Side-chain changes in a minibinder against TabA

The target is the toxin-antitoxin biofilm protein TabA from Verrucomicrobiota.

Target sequence: MIHGKLNTPESHAFLLDNPAWKLAFDWLHTVTPATPLGITQLQGEDIYVNVMTYQTLPAEQCRYETHRKYVDLQYTITGAEMIDWLDRSELLPDGGFDEAKDLQFYQPVPTLSRVHMLPGCFAIFYPTDAHRPKVSDTRHGEVFKLVVKMNLKLVS

Starting binder sequence: SEEERVEIRRAIQLALKNREPGKYLKNFREALKEVLGREPTKEEKQEFADQMKKAIEYNDDDDANEERYEAAEELVEEDR

Predicted structure:
């Protein structure tokens, strides 16, 4: 798991020798509060973006998840959320893997680690990084954000 | 325009706060009027509907989303 800021180059400069990461971070610099909702393909199905908005919730109403095919590059445009983090080895699965959504949920545990996703913050979650998004930071009620989905083959 | 896209996104955020069954169309009208400070045009209703459908497509765990989708279609159809 990597947490940084778009405007703090040392937080992610070590990734940029990889053309896939460079493409994703270069595209992030074009994002504004006017960026439209929905999916944009940056490189076919190998790299795509989902721009979204939702209300934040108490942690007990949010779920830990992992992905197997894609790595998440999450980025906050406006508002804020907490994203809770654990290595997936610390968690028990809750149901089966959903291949159509590339999604595994996990049984709840008390909060241990969290990242505060303020505007301009990013977080990278690999398949071993269980993350619980949508969590309220008690100061914001909503977030406008995106997730860049990076095929693991490009970044592993 | 970028300002109009920001206003439509803000209206969507306001509308998503409502979870009252049977009232999503009313709440969409109210959210648009609140953010715009006037009645929305036909084009603004279409953009709201299009963006709302995208907003709920990836929040698949929300029970309200089927009703929201139907309300988005009704919002556009009322101007026929």
């Amino acid at each position: 798991m990597i947490h940084g800021k778009l405007n703090t180059p040392e937080s992610h400069a070590f990734l940029l020798d990889n053309p896939a990461w460079k493409l994703a971070f270069d595209w992030l610099h074009t994002v504004t509060p006017a960026t439209p909702l929905g999916i944009t393909q940056l490189q076919g199905e190998d790299i795509y973006v989902n721009v979204m908005t939702y209300q934040t919730l108490p942690a007990e109403q949010c779920r830990y998840e992992t992905h197997r095919k894609y790595v998440d590059l999450q980025y906050t445009i406006t508002g804020a959320e907490m994203i809770d983090w654990l290595d997936r080895s610390e968690l028990l699965p809750d149901g089966g893997f959903d291949e159509a959504k590339d999604l595994q949920f996990y049984q709840p545990v008390p909060t241990l680690s969290r990242v505060h996703m303020l505007p301009g913050c990013f977080a990278i979650f690999y398949p071993t990084d269980a993350h619980r998004p949508k969590v309220s930071d008690t100061r914001h009620g909503e977030v406008f954000k995106l997730v860049v989905k990076m095929n693991l083959k490009l970044v592993s | 325009s970028e300002e109009e896209r920001v206003e439509i996104r803000r209206a969507i955020q306001l509308a998503l706060k409502n979870r009252e069954p049977g009232k999503y169309l009313k709440n969409f009208r109210e959210a648009l009027k609140e953010v715009l400070g006037r009645e929305p045009t036909k084009e603004e209703k279409q953009e709201f509907a299009d963006q709302m459908k995208k907003a709920i497509e990836y929040n698949d765990d929300d029970d309200a989303n089927e009703e929201r989708y139907e309300a988005a279609e009704e919002l556009v159809e009322e101007d026929r």

All structures and shifts in binding described here are computed, not measured.

The first design changes the starting binder, the initial reference, by R9K and Y58I. R9, in helix 1, hydrogen-bonds to the backbone of target P33 and lies against target F144; Y58, in helix 3, contacts target I39 and N50. The changes greatly weaken the predicted association, leaving no reliable pose. Lysine keeps the charge, so arginine's shape may matter, although Y58I could also be responsible.

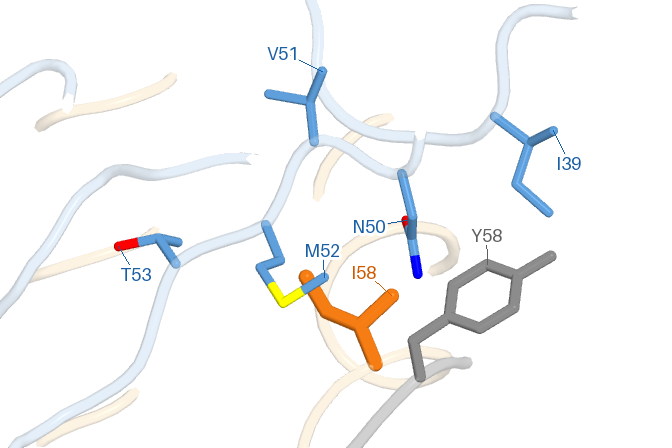
Y58I overlaid on the reference pose near I39, N50 and M52, with the old side chain gray, the new one orange and target residues blue. Throughout, dashed lines are the polar contacts of just the one model drawn; the text goes by what most predictions agree on, which may be fewer bonds.

The next design combines A55F and Y58H in helix 3, where A55 grazes target L37. With these changes, the reference is predicted to remain the better binder. F55 reaches target M52 and T53, and H58 keeps the I39 contact while its backbone bonds to N50. However, binder Q51 and K54 leave target L37, suggesting that the bulky phenylalanine displaces the helix.

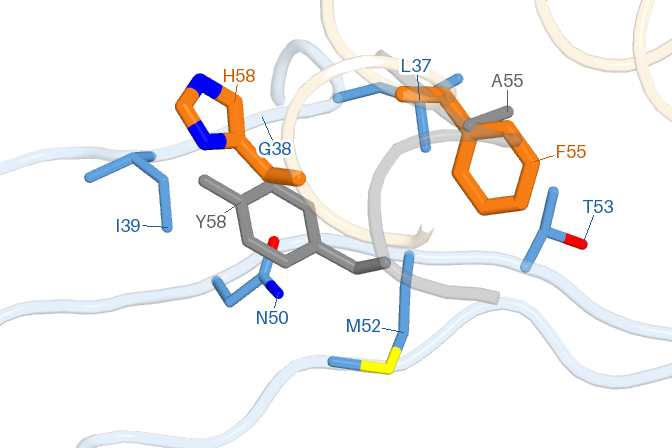
A55F and Y58H with target L37, I39, N50, M52 and T53.

R9L and K17Q replace the arginine bonded to target P33 and a lysine resting on target Q55. The predicted outcome is a large loss. L9 contacts target A34, L37 and F144, and Q17 adds a hydrogen bond to target E142. These apparently cannot replace the P33 bond, which a leucine side chain cannot form.

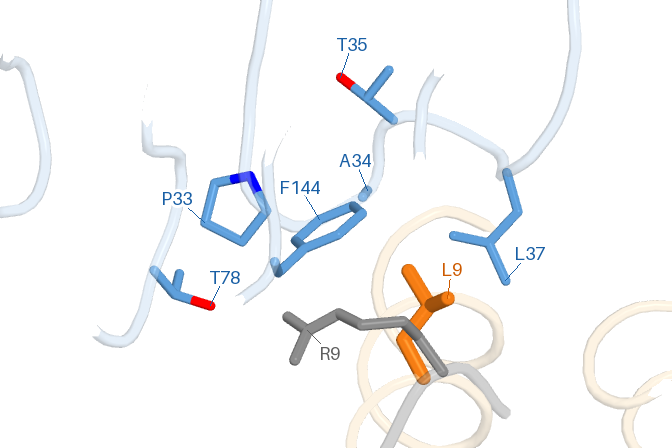
R9L with target P33, A34, L37 and F144.

Q13K and D60T alter a helix 1 glutamine that hydrogen-bonds to target T53 and touches E142, and a loop aspartate paired with target K101. With both in place, the modelled binder falls far below the reference. Its placement is uncertain, and disrupting either polar interaction could be the cause.

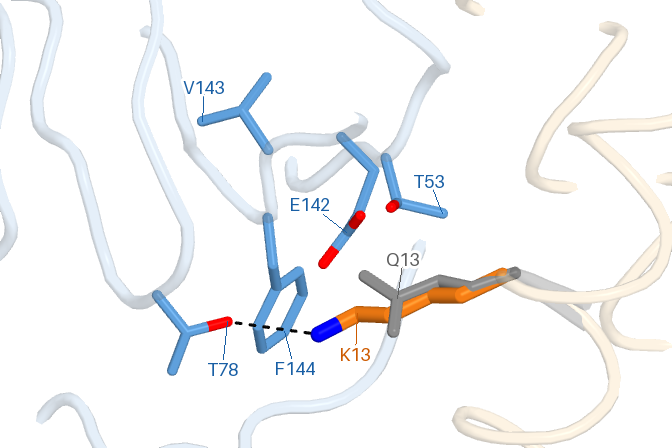
Q13K with target T53, E142 and F144.

I12K and A55V affect residues that both brush target L37, with I12 also near target T53. This binder is predicted to underperform the reference badly, and it lacks a dependable pose. A charge beside leucine or a branched side chain in a tight space may be unfavorable.

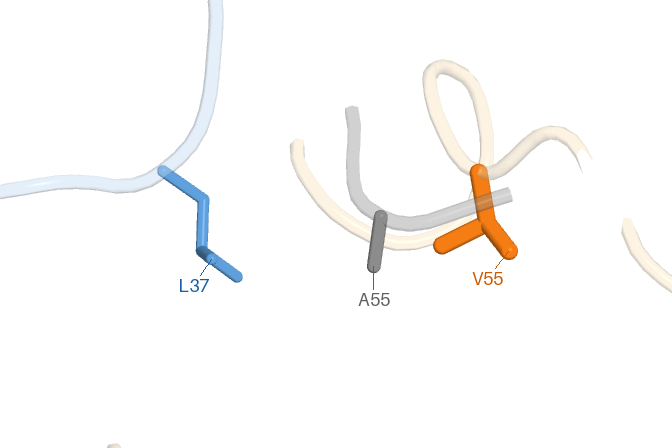
A55V overlaid on the reference pose beside target L37.

V6D is paired with Y58H. V6 sits against target P33 and A34, and Y58 against target I39 and N50. The computed result is a large loss relative to the reference, with no well-defined complex. Histidine 58 allowed a pose earlier, so suspicion falls on placing aspartate against a nonpolar patch.

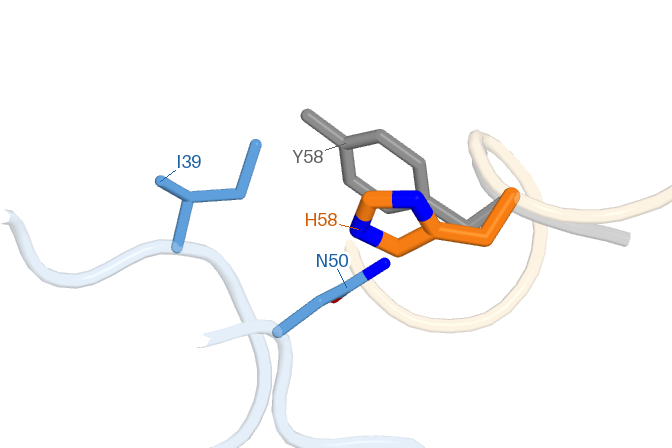
Y58H overlaid on the reference pose beside target I39 and N50.

Y58N and D62E replace the same tyrosine and a helix 4 residue without steady target contact. They strengthen the predicted association, and this design becomes the reference. N58 hydrogen-bonds to target N50 and contacts M52, while binder D60 pairs with target K134 instead of K101. A compact amide plausibly suits the polar N50, though the contribution of E62, still without steady contact, is not separated.

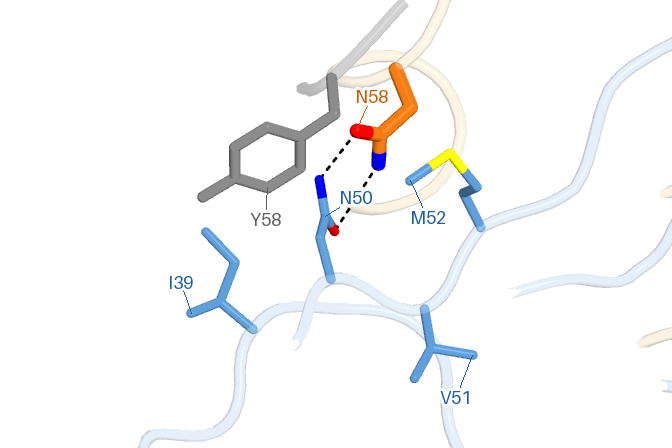
Y58N with target I39, N50 and M52.

A55F and N58W follow, replacing the alanine near target L37 and T53 and the asparagine bonded to target N50. The reference is expected to remain by far the better binder. The variant cannot be placed reliably, perhaps because two large aromatic side chains crowd this face of helix 3.

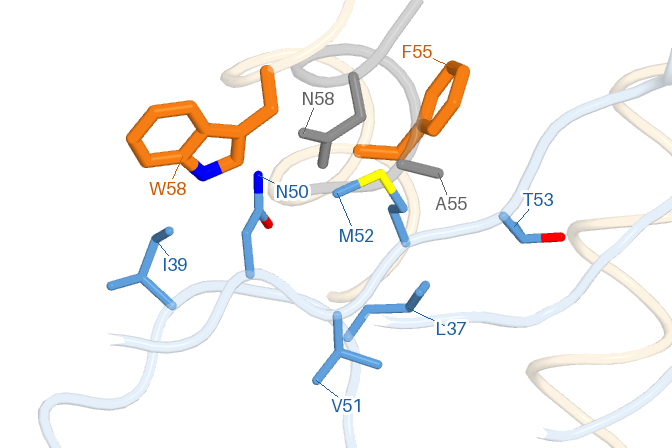
A55F and N58W with target L37, N50, M52 and T53.

F28M in helix 2 and K42A in helix 3 change residues that make no lasting target contact. The predicted outcome is essentially no change. Neither replacement engages the target, which probably explains the tolerance, and neither is kept.

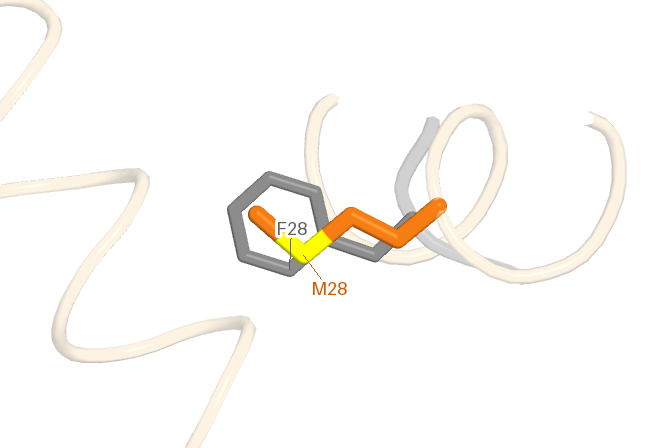
F28M, with no target residue close enough to show.

R9Q and L16I alter the arginine at target P33 and F144 and a leucine lightly touching target T53 and Q55. With these in place, the modelled binder greatly underperforms the reference. I16 meets target Y54 and binder K17 pairs with target E142, but Q9 only skims the surface. Binder R5 and Q13 also lose their hydrogen bonds to target A34 and T53, suggesting that helix 1 shifts.

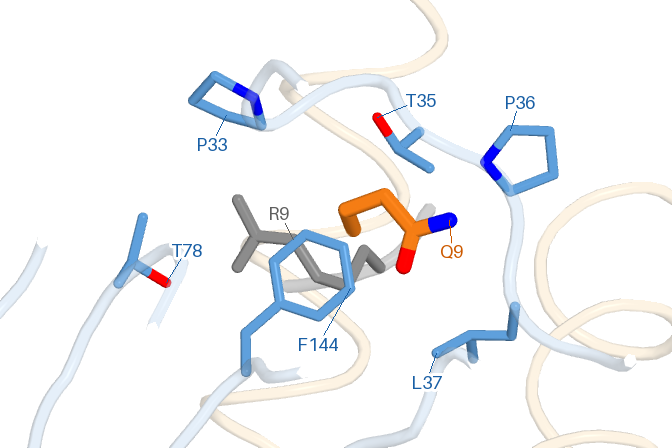
R9Q with target P33, P36, L37 and F144.

A55F and D60W replace the alanine near target L37 and T53 and the aspartate paired with target K134. This binder is predicted to fall well short of the reference. F55 contacts T53, but W60 finds no steady partner, and binder Q51 loses its hydrogen bond to the L37 backbone. Crowding and the missing salt bridge may both contribute.

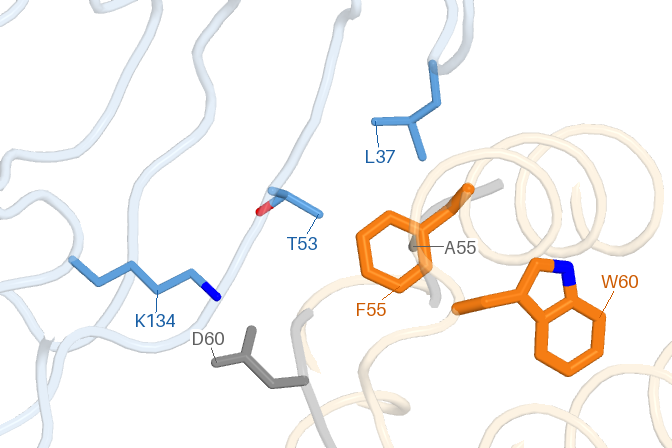
A55F and D60W with target L37, T53 and K134.

R9L and I12P change the arginine bonded to target P33 and the isoleucine bordering target L37 and T53. The computed result is a large loss, without a credible pose. Beyond the removal of the arginine bond, proline probably distorts helix 1.

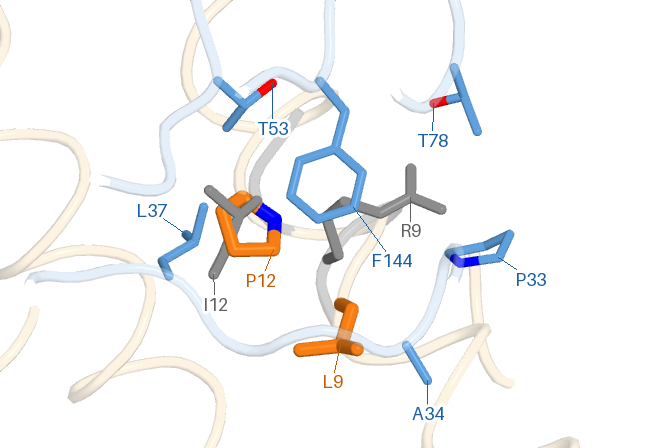
R9L and I12P overlaid on the reference pose near target P33, L37, T53 and F144.

N27A changes a helix 2 residue with no steady target contact, and N59Q a loop residue that grazes target K134. Together they strengthen the predicted association, and both enter the reference. Q59 hydrogen-bonds to the backbone of target T53, and binder I12 settles against target L37. Glutamine's extra methylene probably supplies the reach, although A27 may help indirectly by favoring a helix.

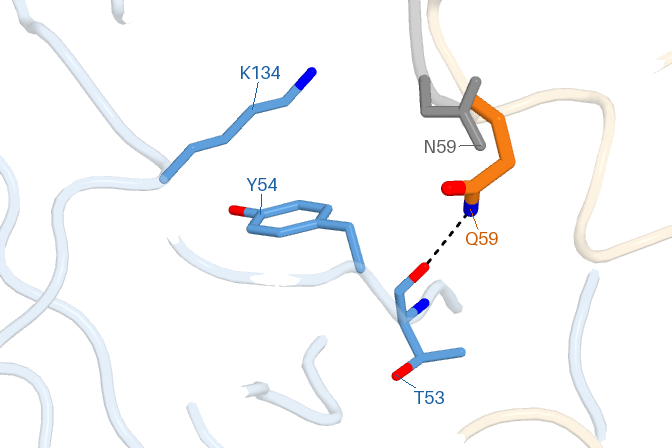
N59Q with target T53, Y54 and K134.

E2L and R19Y replace a glutamate resting on target A34 and a loop arginine just reaching target Q55. The variant is expected to roughly match the reference, which stays in place. The new residues make the same contacts, so these peripheral sites seem undemanding.

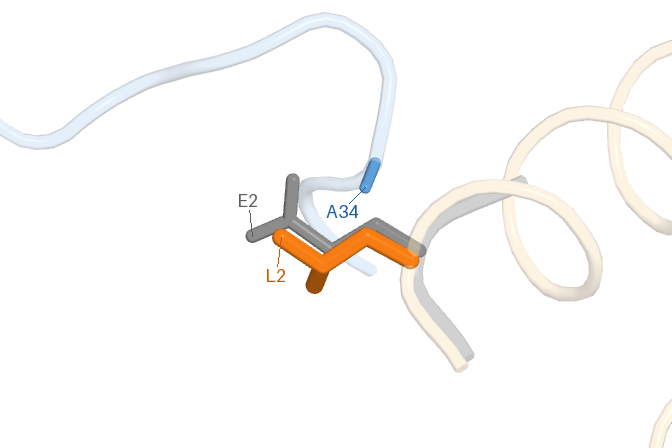
E2L beside target A34.

Q13F and Q59A replace two glutamines that each hydrogen-bond to target T53. The predicted outcome is a large loss, and the binding geometry becomes uncertain. Neither new side chain can form these bonds, a likely explanation.

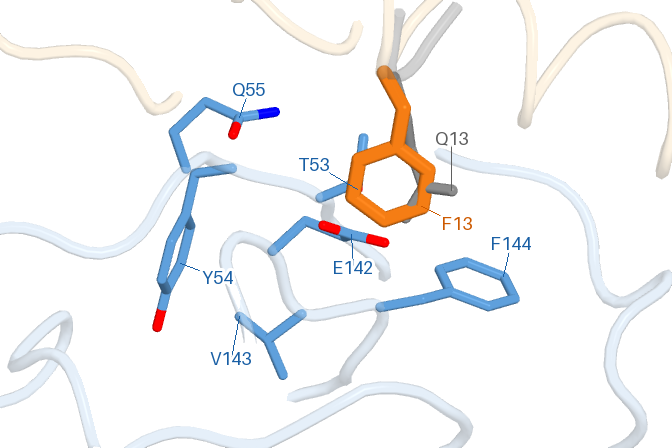
Q13F with target T53, Q55, E142 and F144.

L16F and K54Y alter a leucine brushing target T53 and a helix 3 lysine lying along target L37 and G38. With both in place, the modelled binder is far weaker than the reference. No trustworthy pose emerges; rigid rings may fit poorly where more flexible side chains sat.

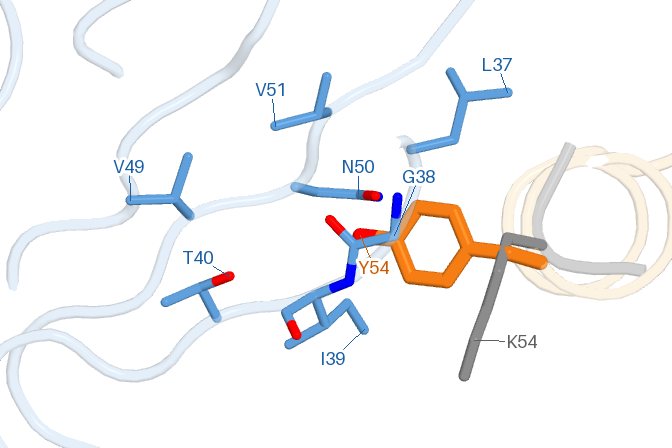
K54Y overlaid on the reference pose near target L37, G38 and I39.

Q51V is combined with Q59A. Q51 contacts target P36 and L37 and bonds to the L37 backbone, while Q59 bonds to that of target T53. This binder is predicted to underperform the reference by a wide margin. V51 retains only contact with L37, and A59 merely grazes target K134. New hydrogen bonds from binder Q13 and N58 apparently fail to compensate for those removed.

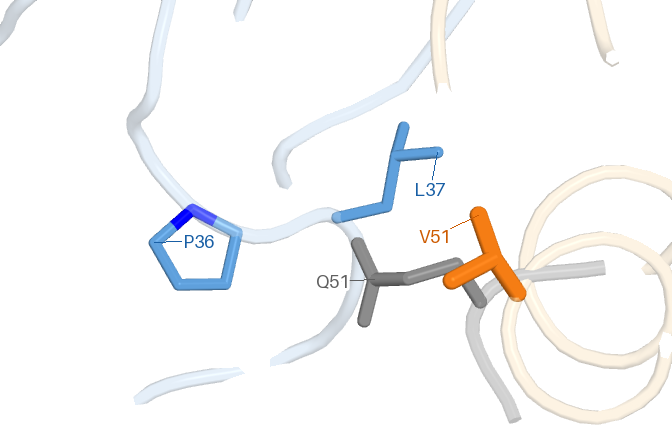
Q51V with target P36 and L37.

Q13N and K17V shorten the glutamine at target T53 and E142 and the lysine on target Q55. The computed result is a loss relative to the reference. Both positions keep their contacts, but binder R9 loses its bond to target P33, possibly because the shorter side chains reposition helix 1.

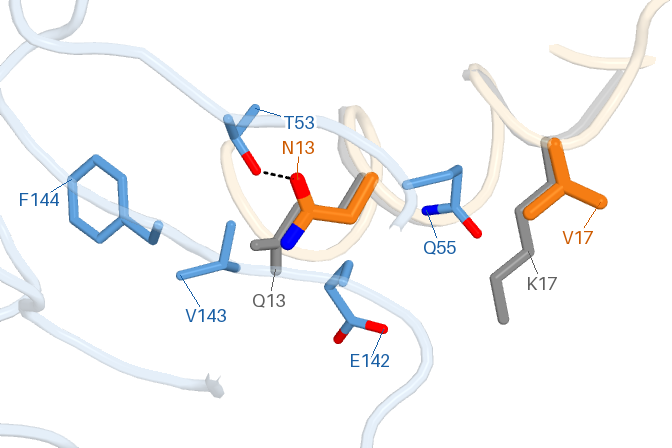
Q13N and K17V with target T53, Q55 and E142.

The best design overall carries N27A, Y58N, N59Q and D62E. It has a confidently modelled interface and is predicted to bind far better than the starting binder.

Final binder sequence: SEEERVEIRRAIQLALKNREPGKYLKAFREALKEVLGREPTKEEKQEFADQMKKAIENQDDEDANEERYEAAEELVEEDR

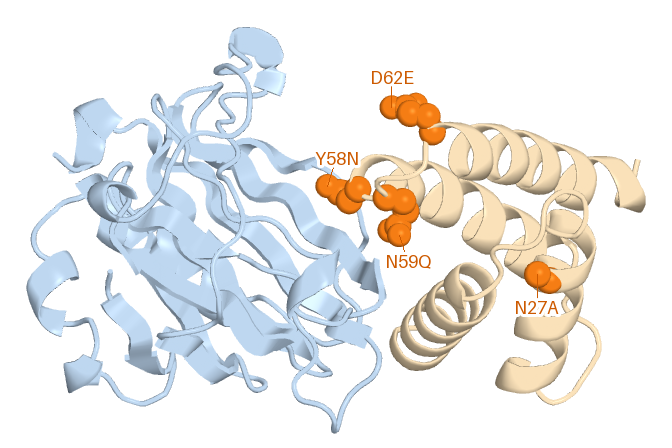
The final complex, with the target pale blue, the binder pale orange and side chains differing from the start as orange spheres.

The predictions favor polar side chains that reach the target's exposed backbone: R9 to P33, Q51 to L37 and Q59 to T53. They also favor glutamine at binder position 13 for target T53, a compact amide at 58 for target N50, and aspartate at 60 for target K134. Nonpolar V6 and I12 cover target P33, A34 and L37, while binder K54 and K17 lie along target L37 and Q55, respectively. Binder positions 2, 19, 28 and 42 appear tolerant.

Because changes were made in pairs, individual effects remain inferences. The predictions argue against replacing R9 or Q13, even conservatively, enlarging A55, or removing the amides at 51 and 59. They also disfavor charges at 6 or 12, proline within helix 1, and large rings at 16, 54, 58 or 60.